# Reading an Interface: Helical Binder Replacements on an HNH Nuclease Domain

The surface covered by this binder is a strand face edged by loops, where aromatic rings lie among positively charged side chains. Such a patch offers two handles: rings that other greasy or aromatic groups can cover, and charges that acidic groups can pair with. Polar residues and exposed backbone between them offer hydrogen bonds.

The target is an HNH nuclease domain-containing protein from Caudoviricetes, the tailed bacteriophages; the sequence shown may be one domain of it. HNH nucleases are enzymes that cut DNA. The binder is a small helical protein of 82 residues.

All structures and binding outcomes in these notes were computed, and none was measured in an experiment.

Target sequence: MNWHELFLYDPETGKLFWKVTRSNRAVAGTEAGTFDKDGYVNINTDGKVRKAHRIIWDMLHPEDKVKPDEQIDHINHIRDDNRPDNLRKVSSRGNRMNMSLTDRNTSGVLGVSWSRHKNAWRVYITVHSRFKHLGYRDTLEEAAMLRKAAEVKYGFHENHGAKNEAKK

Starting binder sequence: MNEKIREKLKKTYEEVKEFLLKNKDKMDEEMRNFLISFLKGIIDLLEEPGGETDEETVELYKDFFDDIKFIFEREQRRKELQ

Modelled complex:
């Protein structure tokens, strides 16, 4: 789909504007989109609701469009801030860095697994596609704290995947 | 790093590589990419100038790989049993 036929994008504000009038709610020159309950901007086009940041990415990167298993992340964690410098494409694996083993182990904590050999919780993280072993801790709570500290150190944000936390 | 420790780490590298190549078609993308990142982590240790890698560190990598194999094999058995 050629989004440039429907929208004008303002990189200074991160906003999409309707280029052509399509309905009473889609008037040329007006801002496209509404906020969903999670703070994302949604755009209704052709009877489908779409995320503005995915449309914007595809407009900015026609040679590297968003694949079904990829997401566009907001670097500053402000979900309606769709300026170009605030968007990055991540795979589902990238958004869930080290997540592949969390759903598959008994800890329930990302980057933490039990080691029978050490009788302790192993803590690890993958950064820029490179595995790093962070050490062992005797309790799950201590291991989770070590993992959290590493996430801060390497720029991984703890609010990733938390949808309604900002409202509380 | 002494030669004995380096050889153990190289053996672990080859074991992970062989496991990945043998099973890649049965793995999802997340498991494949994690194992690739694991191999890169081992390479980082092997190529570290003046590396301080000891036998304990090598055992940590082997131990974790054994856990990865266990998880994968459990998932394969579950798929076969439905």
């Amino acid at each position: 789909m050629n989004w440039h036929e429907l929208f004008l994008y303002d990189p200074e504000t991160g906003k999409l504007f309707w280029k052509v009038t399509r309905s009473n709610r889609a008037v040329a020159g007006t801002e496209a989109g509404t906020f969903d309950k999670d703070g994302y901007v949604n755009i209704n086009t052709d009877g489908k609701v779409r995320k503005a940041h995915r449309i914007i990415w595809d407009m900015l990167h026609p040679e590297d469009k968003v694949k079904p298993d990829e997401q566009i992340d907001h670097i500053n964690h402000i979900r309606d801030d769709n300026r170009p410098d605030n968007l990055r494409k991540v795979s589902s694996r990238g958004n869930r860095m080290n997540m592949s083993l969390t759903d598959r182990n008994t800890s329930g904590v990302l980057g933490v697994s039990w080691s029978r050999h050490k009788n302790a919780w192993r803590v690890y993280i993958t950064v820029h596609s490179r595995f790093k072993h962070l050490g062992y801790r005797d309790t799950l709570e201590e291991a989770a704290m070590l993992r959290k500290a590493a996430e801060v150190k390497y720029g991984f944000h703890e609010n990733h995947g938390a949808k309604n936390e900002a409202k509380k | 790093m002494n030669e004995k420790i380096r050889e153990k780490l190289k053996k672990t590298y080859e074991e992970v590589k062989e496991f990945l190549l043998k099973n890649k078609d049965k793995m999802d993308e997340e498991m494949r990419n994690f194992l690739i990142s694991f191999l890169k982590g081992i390479i980082d240790l092997l190529e570290e100038p003046g590396g301080e890698t000891d036998e304990e560190t090598v055992e940590l990598y082997k131990d974790f790989f054994d856990d990865i194999k266990f998880i994968f094999e459990r998932e394969q058995r579950r798929k076969e049993l439905q």

On the target, the strands carry Y124, F131, H133 and Y136 along with R122 and R130, while R116 and K118 sit in loops. The starting binder had no reliably modelled position on this surface, so its contacts could not be read. Each mutant was built from the incumbent, the best design so far, and replaced it only if predicted to bind better.

## D67L

This replacement put leucine in place of an aspartate on the binder's helix 3. It was predicted to impair binding, and the incumbent stayed. Neither version had a dependable placement, so contacts cannot explain the result. What changed for certain was the chemistry: a negative charge gave way to a greasy side chain.

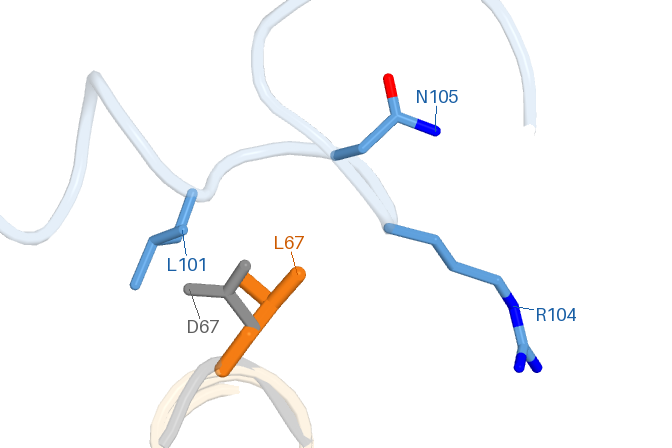
Close-up of D67L near target residues L101, R104 and N105, with the old side chain in gray, the new one in orange and the target's residues in blue. Dashes in these pictures mark polar contacts in a single prediction; the discussion ignores those that don't recur across predictions.

## E29Q + L60I + F64S

E29 is on helix 2, and L60 and F64 are on helix 3. The mutant carried a neutral glutamine, a differently branched greasy residue and a small polar serine at these positions. It was predicted to bind more weakly than the incumbent and was dropped. With no trustworthy interface before or after, the loss cannot be assigned to any one of the three.

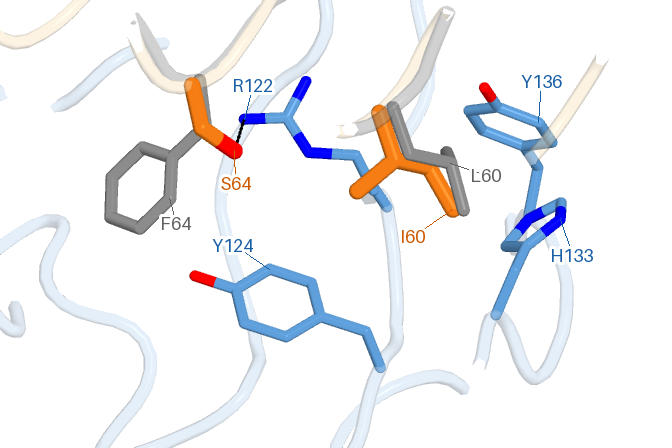
Close-up of L60I and F64S near target residues R122, Y124, H133 and Y136.

## E59D

Here a helix 3 glutamate became aspartate, keeping the negative charge on a shorter side chain. The replacement was predicted to be tolerated, with binding about the same, and the incumbent was kept. The modelled position remained uncertain in both versions, so the contacts say nothing about why.

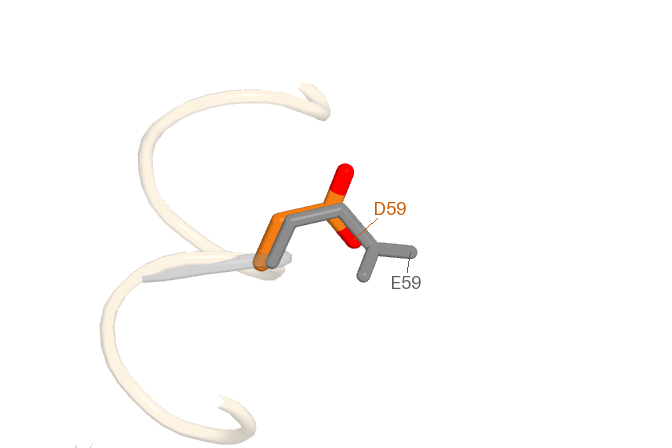
Close-up of E59D, with no target residue close enough to be drawn.

## F34T + L60Q + E75D

This mutant changed helix 2 at F34 and helix 3 at L60 and E75. It was predicted to improve binding and became the new incumbent. The binder now had a readable interface. Q60 lay against the target's H133 and Y136, and D75 formed a salt bridge with the target's R104, a natural pairing of opposite charges. T34 had no lasting contact with the target. Because the three replacements arrived together, the gain belongs to the set, not to any member.

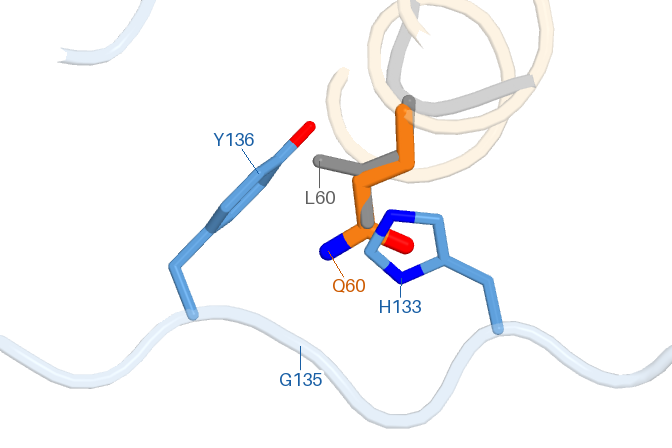
Close-up of L60Q near target residues H133, G135 and Y136.

## L81Y

L81 is near the end of helix 3, and tyrosine offered a larger, aromatic side chain there. Binding was predicted to be essentially unchanged, so the incumbent remained in place. Neither leucine nor tyrosine held a lasting target contact, although the modelled placement moved. A position away from the interface would be expected to matter little.

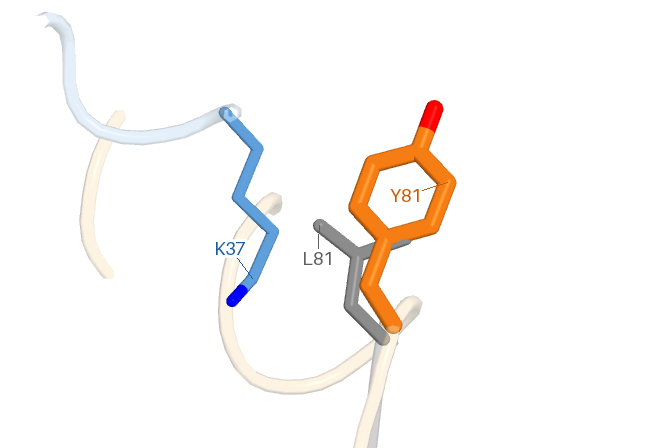
Close-up of L81Y near target residue K37.

## K40E

On helix 2, a positive lysine was replaced by a negative glutamate. The change was predicted to be severely damaging, and the incumbent was retained. K40 had rested against the target's R130, and its backbone had hydrogen-bonded to that residue; the mutant had no reliable placement. Charge alone would have suggested the reverse, since glutamate is the natural partner for an arginine. The contacts do not explain the result.

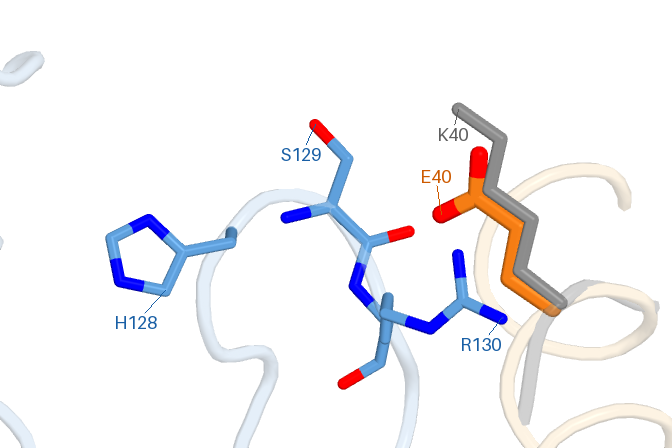
Close-up of K40E near target residues H128, S129 and R130.

## S37V

This helix 2 replacement exchanged a small polar serine for a greasy valine. The mutant was predicted to bind more weakly, and the incumbent was kept. The side chain of S37 had hydrogen-bonded to the backbone of the target's S129, and valine cannot do this. V37 did lie against T126, S129, R130 and F131, and the backbone pairing with F131 survived. The lost hydrogen bond may have contributed, but the whole placement also shifted.

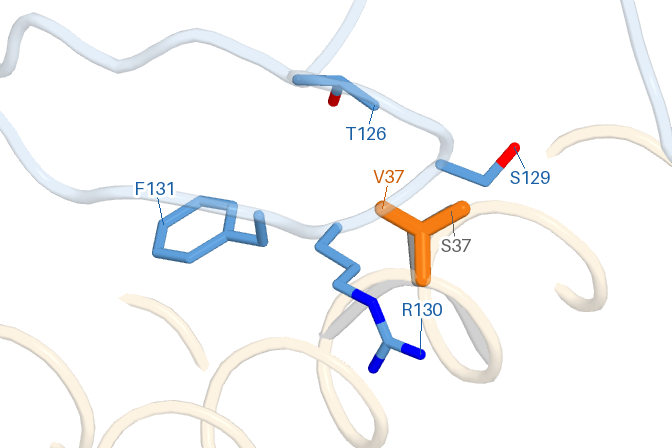
Close-up of S37V near target residues T126, S129, R130 and F131.

## F64W

F64, on helix 3, became tryptophan, a larger aromatic residue. Binding was predicted to be much weaker, and the incumbent held its place. F64 had covered the target's R122, Y124 and F131, whereas the mutant had no dependable position from which to read contacts. Both residues are aromatic, so the extra bulk is a plausible culprit.

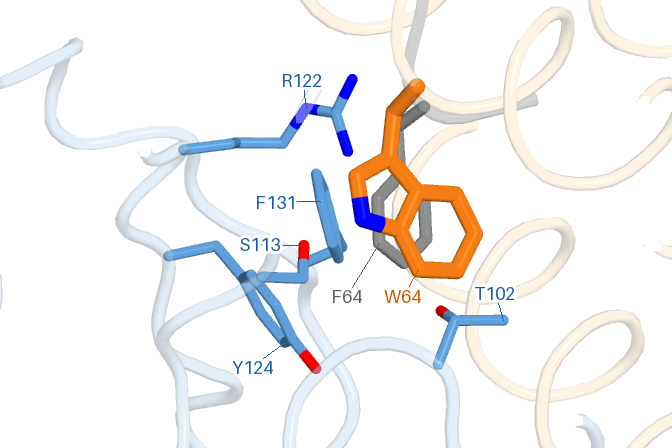
Close-up of F64W near target residues T102, S113, R122, Y124 and F131.

## D63E

This was a conservative replacement on helix 3: glutamate has the same charge as aspartate and is one carbon longer. It was nonetheless predicted to be highly damaging, and the incumbent stayed. D63 had hydrogen-bonded to the target's S115 and Y136 and formed a salt bridge with R122. The mutant's placement could not be trusted. As the charge was unchanged, the added length probably suited this crowded set of partners poorly.

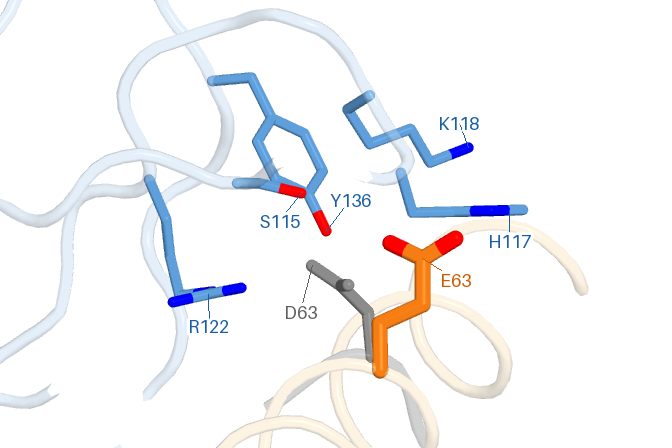
Close-up of D63E near target residues S115, H117, K118, R122 and Y136.

## D67V

Valine now took the place of the helix 3 aspartate at position 67. The mutant was predicted to bind far more weakly and was set aside. By this stage the incumbent showed what D67 was doing: it formed a salt bridge with the target's R122. Valine has no charge to offer that arginine, which likely accounts for at least part of the loss.

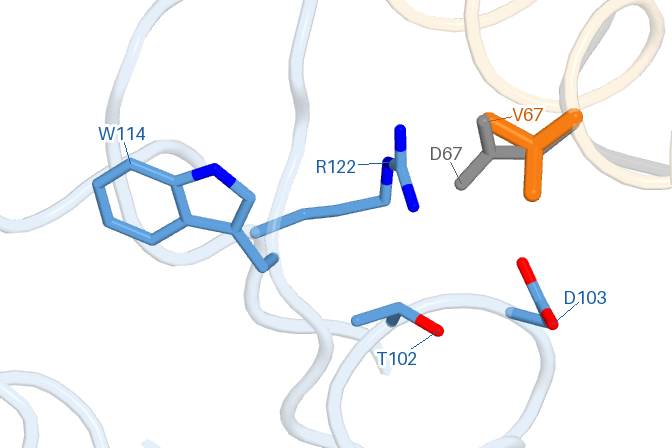
Close-up of D67V near target residues T102, D103, W114 and R122.

## E30M + F70K + R78P

This mutant altered E30 on helix 2 and F70 and R78 on helix 3. It was predicted to impair binding severely, leaving the incumbent unchanged. E30 had formed a salt bridge with the target's R104, and F70 had lain against R116, while R78 had no lasting contact. No reliable interface remained. Methionine cannot replace the lost charge and lysine brings a positive one towards R116, but the separate effects are unknown.

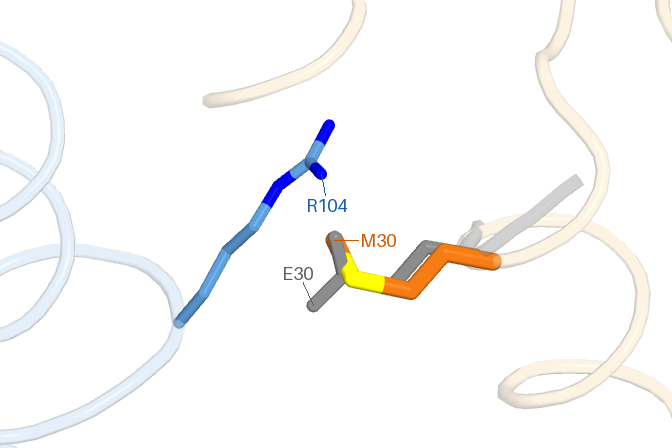
Close-up of E30M near target residue R104.

## D67Q

Glutamine is polar, like aspartate, but longer and uncharged. At position 67 it was predicted to be strongly damaging, and the incumbent was retained. The salt bridge between D67 and the target's R122 had no counterpart in the mutant, whose placement was unreliable. The result suggests that polarity without a negative charge was not enough here.

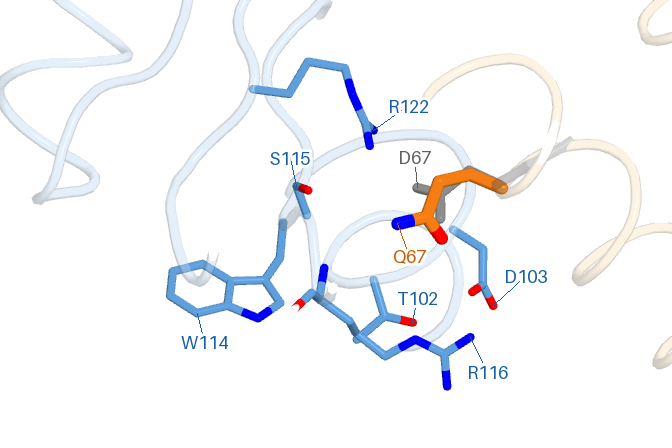
Close-up of D67Q near target residues T102, D103, W114, S115, R116 and R122.

## T34F

The helix 2 threonine was replaced by phenylalanine, the residue originally found there. The mutant was predicted to bind more tightly and became the incumbent. T34 had touched nothing steadily, whereas F34 covered the target's M97, Y124 and F131, a good match of greasy and aromatic surfaces.

The placement shifted too. The side chain of D67 gained a hydrogen bond to the backbone of R116, while S37 lost its hydrogen bond to the backbone of S129 and E59 lost a salt bridge with K118. The improvement came despite those two losses. It also shows that F34T need not have helped the earlier set of three.

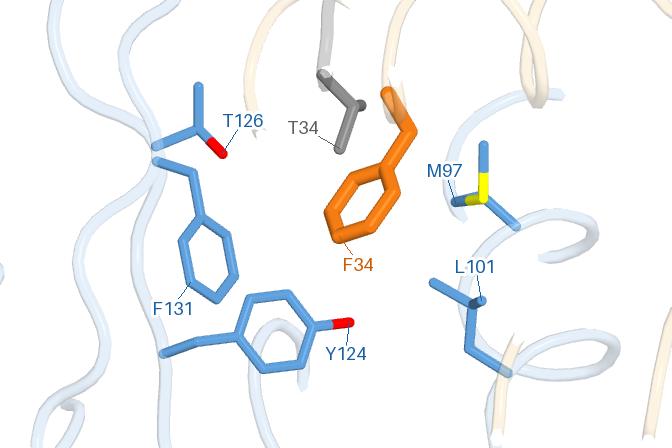
Close-up of T34F near target residues M97, L101, Y124, T126 and F131.

## E30D + K40D + Y61S

Two of these replacements were on helix 2, and Y61S was on helix 3. Together they were predicted to weaken binding greatly, so the incumbent stayed. E30 had only grazed the target's R93, G94 and M97, and K40 had rested against R130. Y61 had covered F131 and H133, with its side chain hydrogen-bonded to the backbone of H133. Serine is too small to cover as much, but the mutant had no trustworthy interface and the three effects cannot be separated.

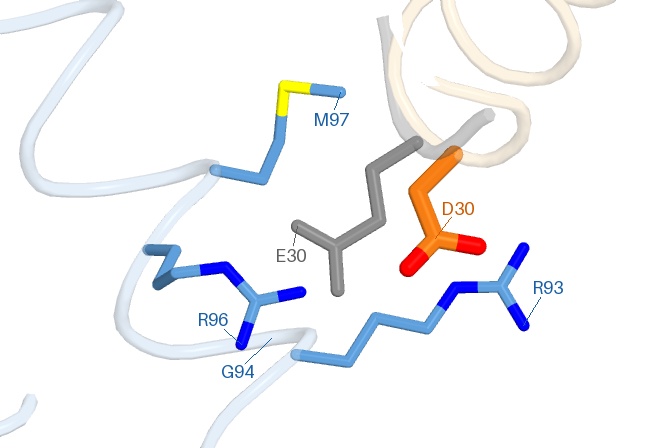
Close-up of E30D near target residues R93, G94, R96 and M97.

## E30K + F64L + D66A

This set reversed a charge on helix 2, and on helix 3 it removed an aromatic ring and an acidic group. The mutant was predicted to bind far more weakly and was not carried forward. This time its interface could be read. L64 still touched the target's R122 and F131 but no longer Y124. K30 only brushed R104, and A66 lost the light contact D66 had made with R116. Nearby, D67 lost both its hydrogen bond to the backbone of R116 and its salt bridge with that residue. Weaker charge pairing probably contributed, though no single replacement can be blamed.

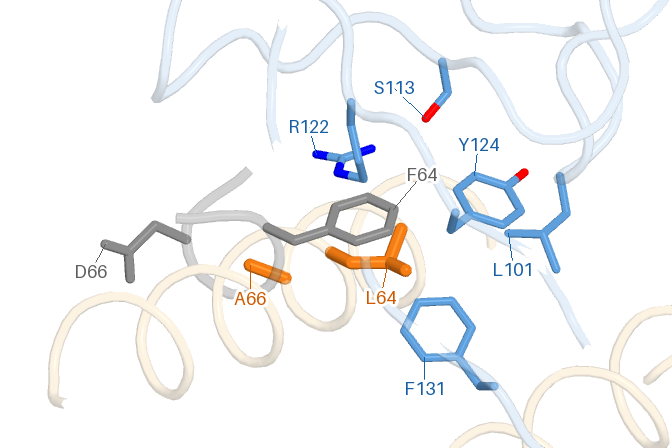
Close-up of F64L and D66A near target residues L101, S113, R122, Y124 and F131.

## M31A + E59S + D67K

M31 is on helix 2; E59 and D67 are on helix 3. The combination was predicted to be severely damaging, and the incumbent remained. M31 and E59 had made only slight contact, with the target's M97 and K118 respectively. D67 had done much more, with salt bridges to R116 and R122 and a side-chain hydrogen bond to the backbone of R116. Lysine would set a positive charge against those arginines, a likely problem, although the other two replacements may also have mattered.

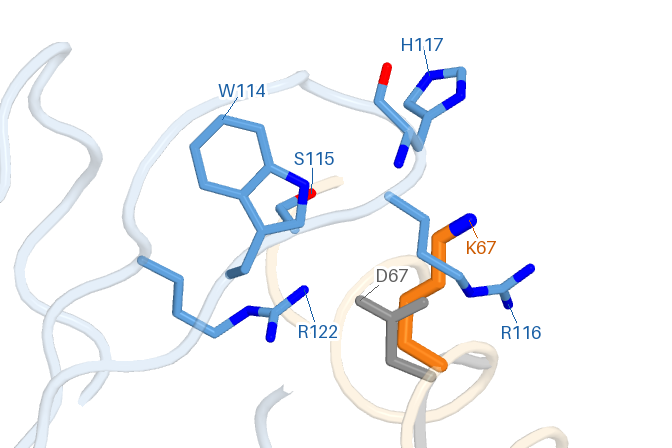
Close-up of D67K near target residues W114, S115, R116, H117 and R122.

## Q60A

Alanine replaced glutamine on helix 3, leaving a very small side chain. The mutant was predicted to improve binding and became the incumbent. Both residues lay against the target's H133 and Y136, so the list of partners does not explain the gain. The placement shifted, and a smaller side chain may simply have fitted better.

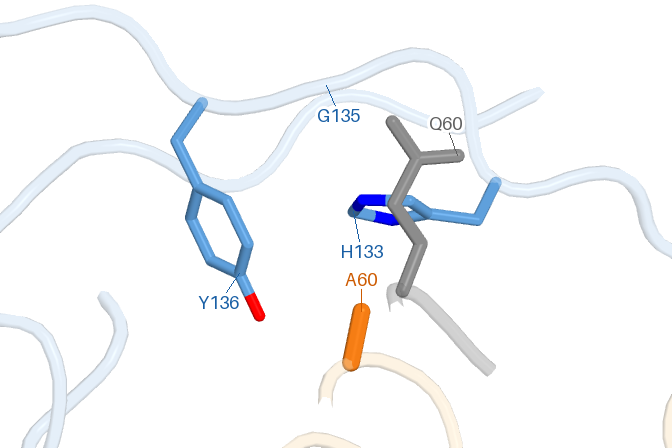
Close-up of Q60A near target residues H133, G135 and Y136.

## F64H + I71Q + D75E

All three replacements were on helix 3. The mutant was predicted to bind more tightly than the incumbent and took its place. H64 kept the partners of F64, namely the target's R122, Y124 and F131, with a smaller and more polar aromatic ring. Q71 lightly touched S100, L101 and T106, where I71 had no steady contact. Position 75 had none before or after. The placement shifted and D67 gained contact with R122, so the improvement belongs to the set.

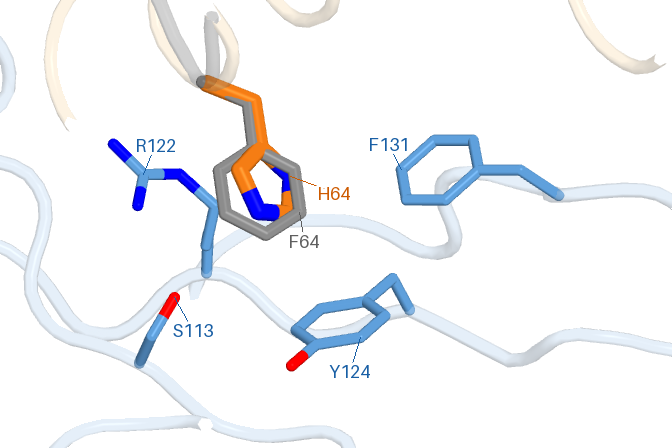
Close-up of F64H near target residues S113, R122, Y124 and F131.

## The best design

The last mutant was the overall best, predicted to bind far more tightly than the starting design and with a confidently modelled interface. It differed from the start only by L60A, F64H and I71Q, because positions 34 and 75 had returned to their original residues.

Final binder sequence: MNEKIREKLKKTYEEVKEFLLKNKDKMDEEMRNFLISFLKGIIDLLEEPGGETDEETVEAYKDHFDDIKFQFEREQRRKELQ

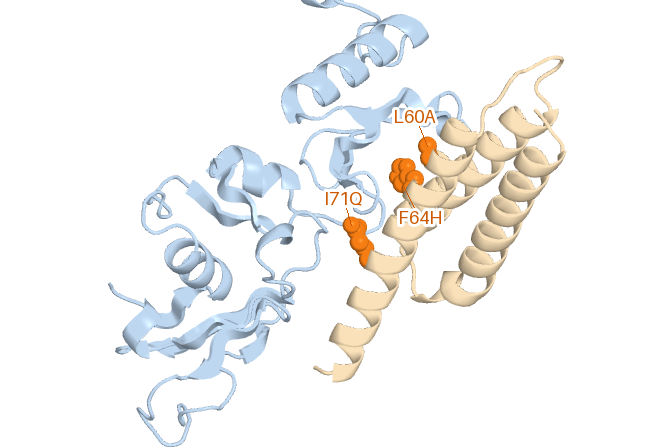
The whole final complex, with the target in pale blue, the binder in pale orange and the side chains that differ from the start shown as orange spheres.

## What this target wants from a binder

The predictions favor two binder helices that pair aromatic cover with well-placed acids. On helix 2, position 34 wants a greasy aromatic side chain: phenylalanine was favored over threonine in a direct swap, and in the final model it covers the target's Y124 and F131. F38 also lies against F131, and D44 forms a salt bridge with R130, though neither was varied.

On helix 3, the clearest demand is for aspartate at 63 and 67. D63 serves S115, R122 and Y136, and even glutamate was predicted to be damaging. D67 pairs with R116 and R122, and no substitute tried there was favored: leucine, valine and glutamine failed alone, and lysine failed within a set.

Position 64 appears to want an aromatic ring of moderate size. Tryptophan was disfavored alone, serine and leucine in sets, while histidine appeared in a favored set. Position 60 favors a small residue, with alanine preferred to glutamine beside H133 and Y136. Y61 and F70 make sensible contacts, with F131 and H133 and with I78 and R116 respectively, but were changed only in combinations, so their importance is less certain.

Two helix 2 preferences come with less explanation. Lysine at 40 was favored over glutamate despite facing R130. Serine at 37 was favored over valine, yet its side-chain hydrogen bond was later lost in a mutant predicted to bind better.

The predictions therefore advise against removing or reversing the acidic charge opposite R116 and R122, lengthening D63, or enlarging the ring at 64. Positions such as 81, with no steady contact, look more forgiving. Whether any of these designs binds in reality remains unknown.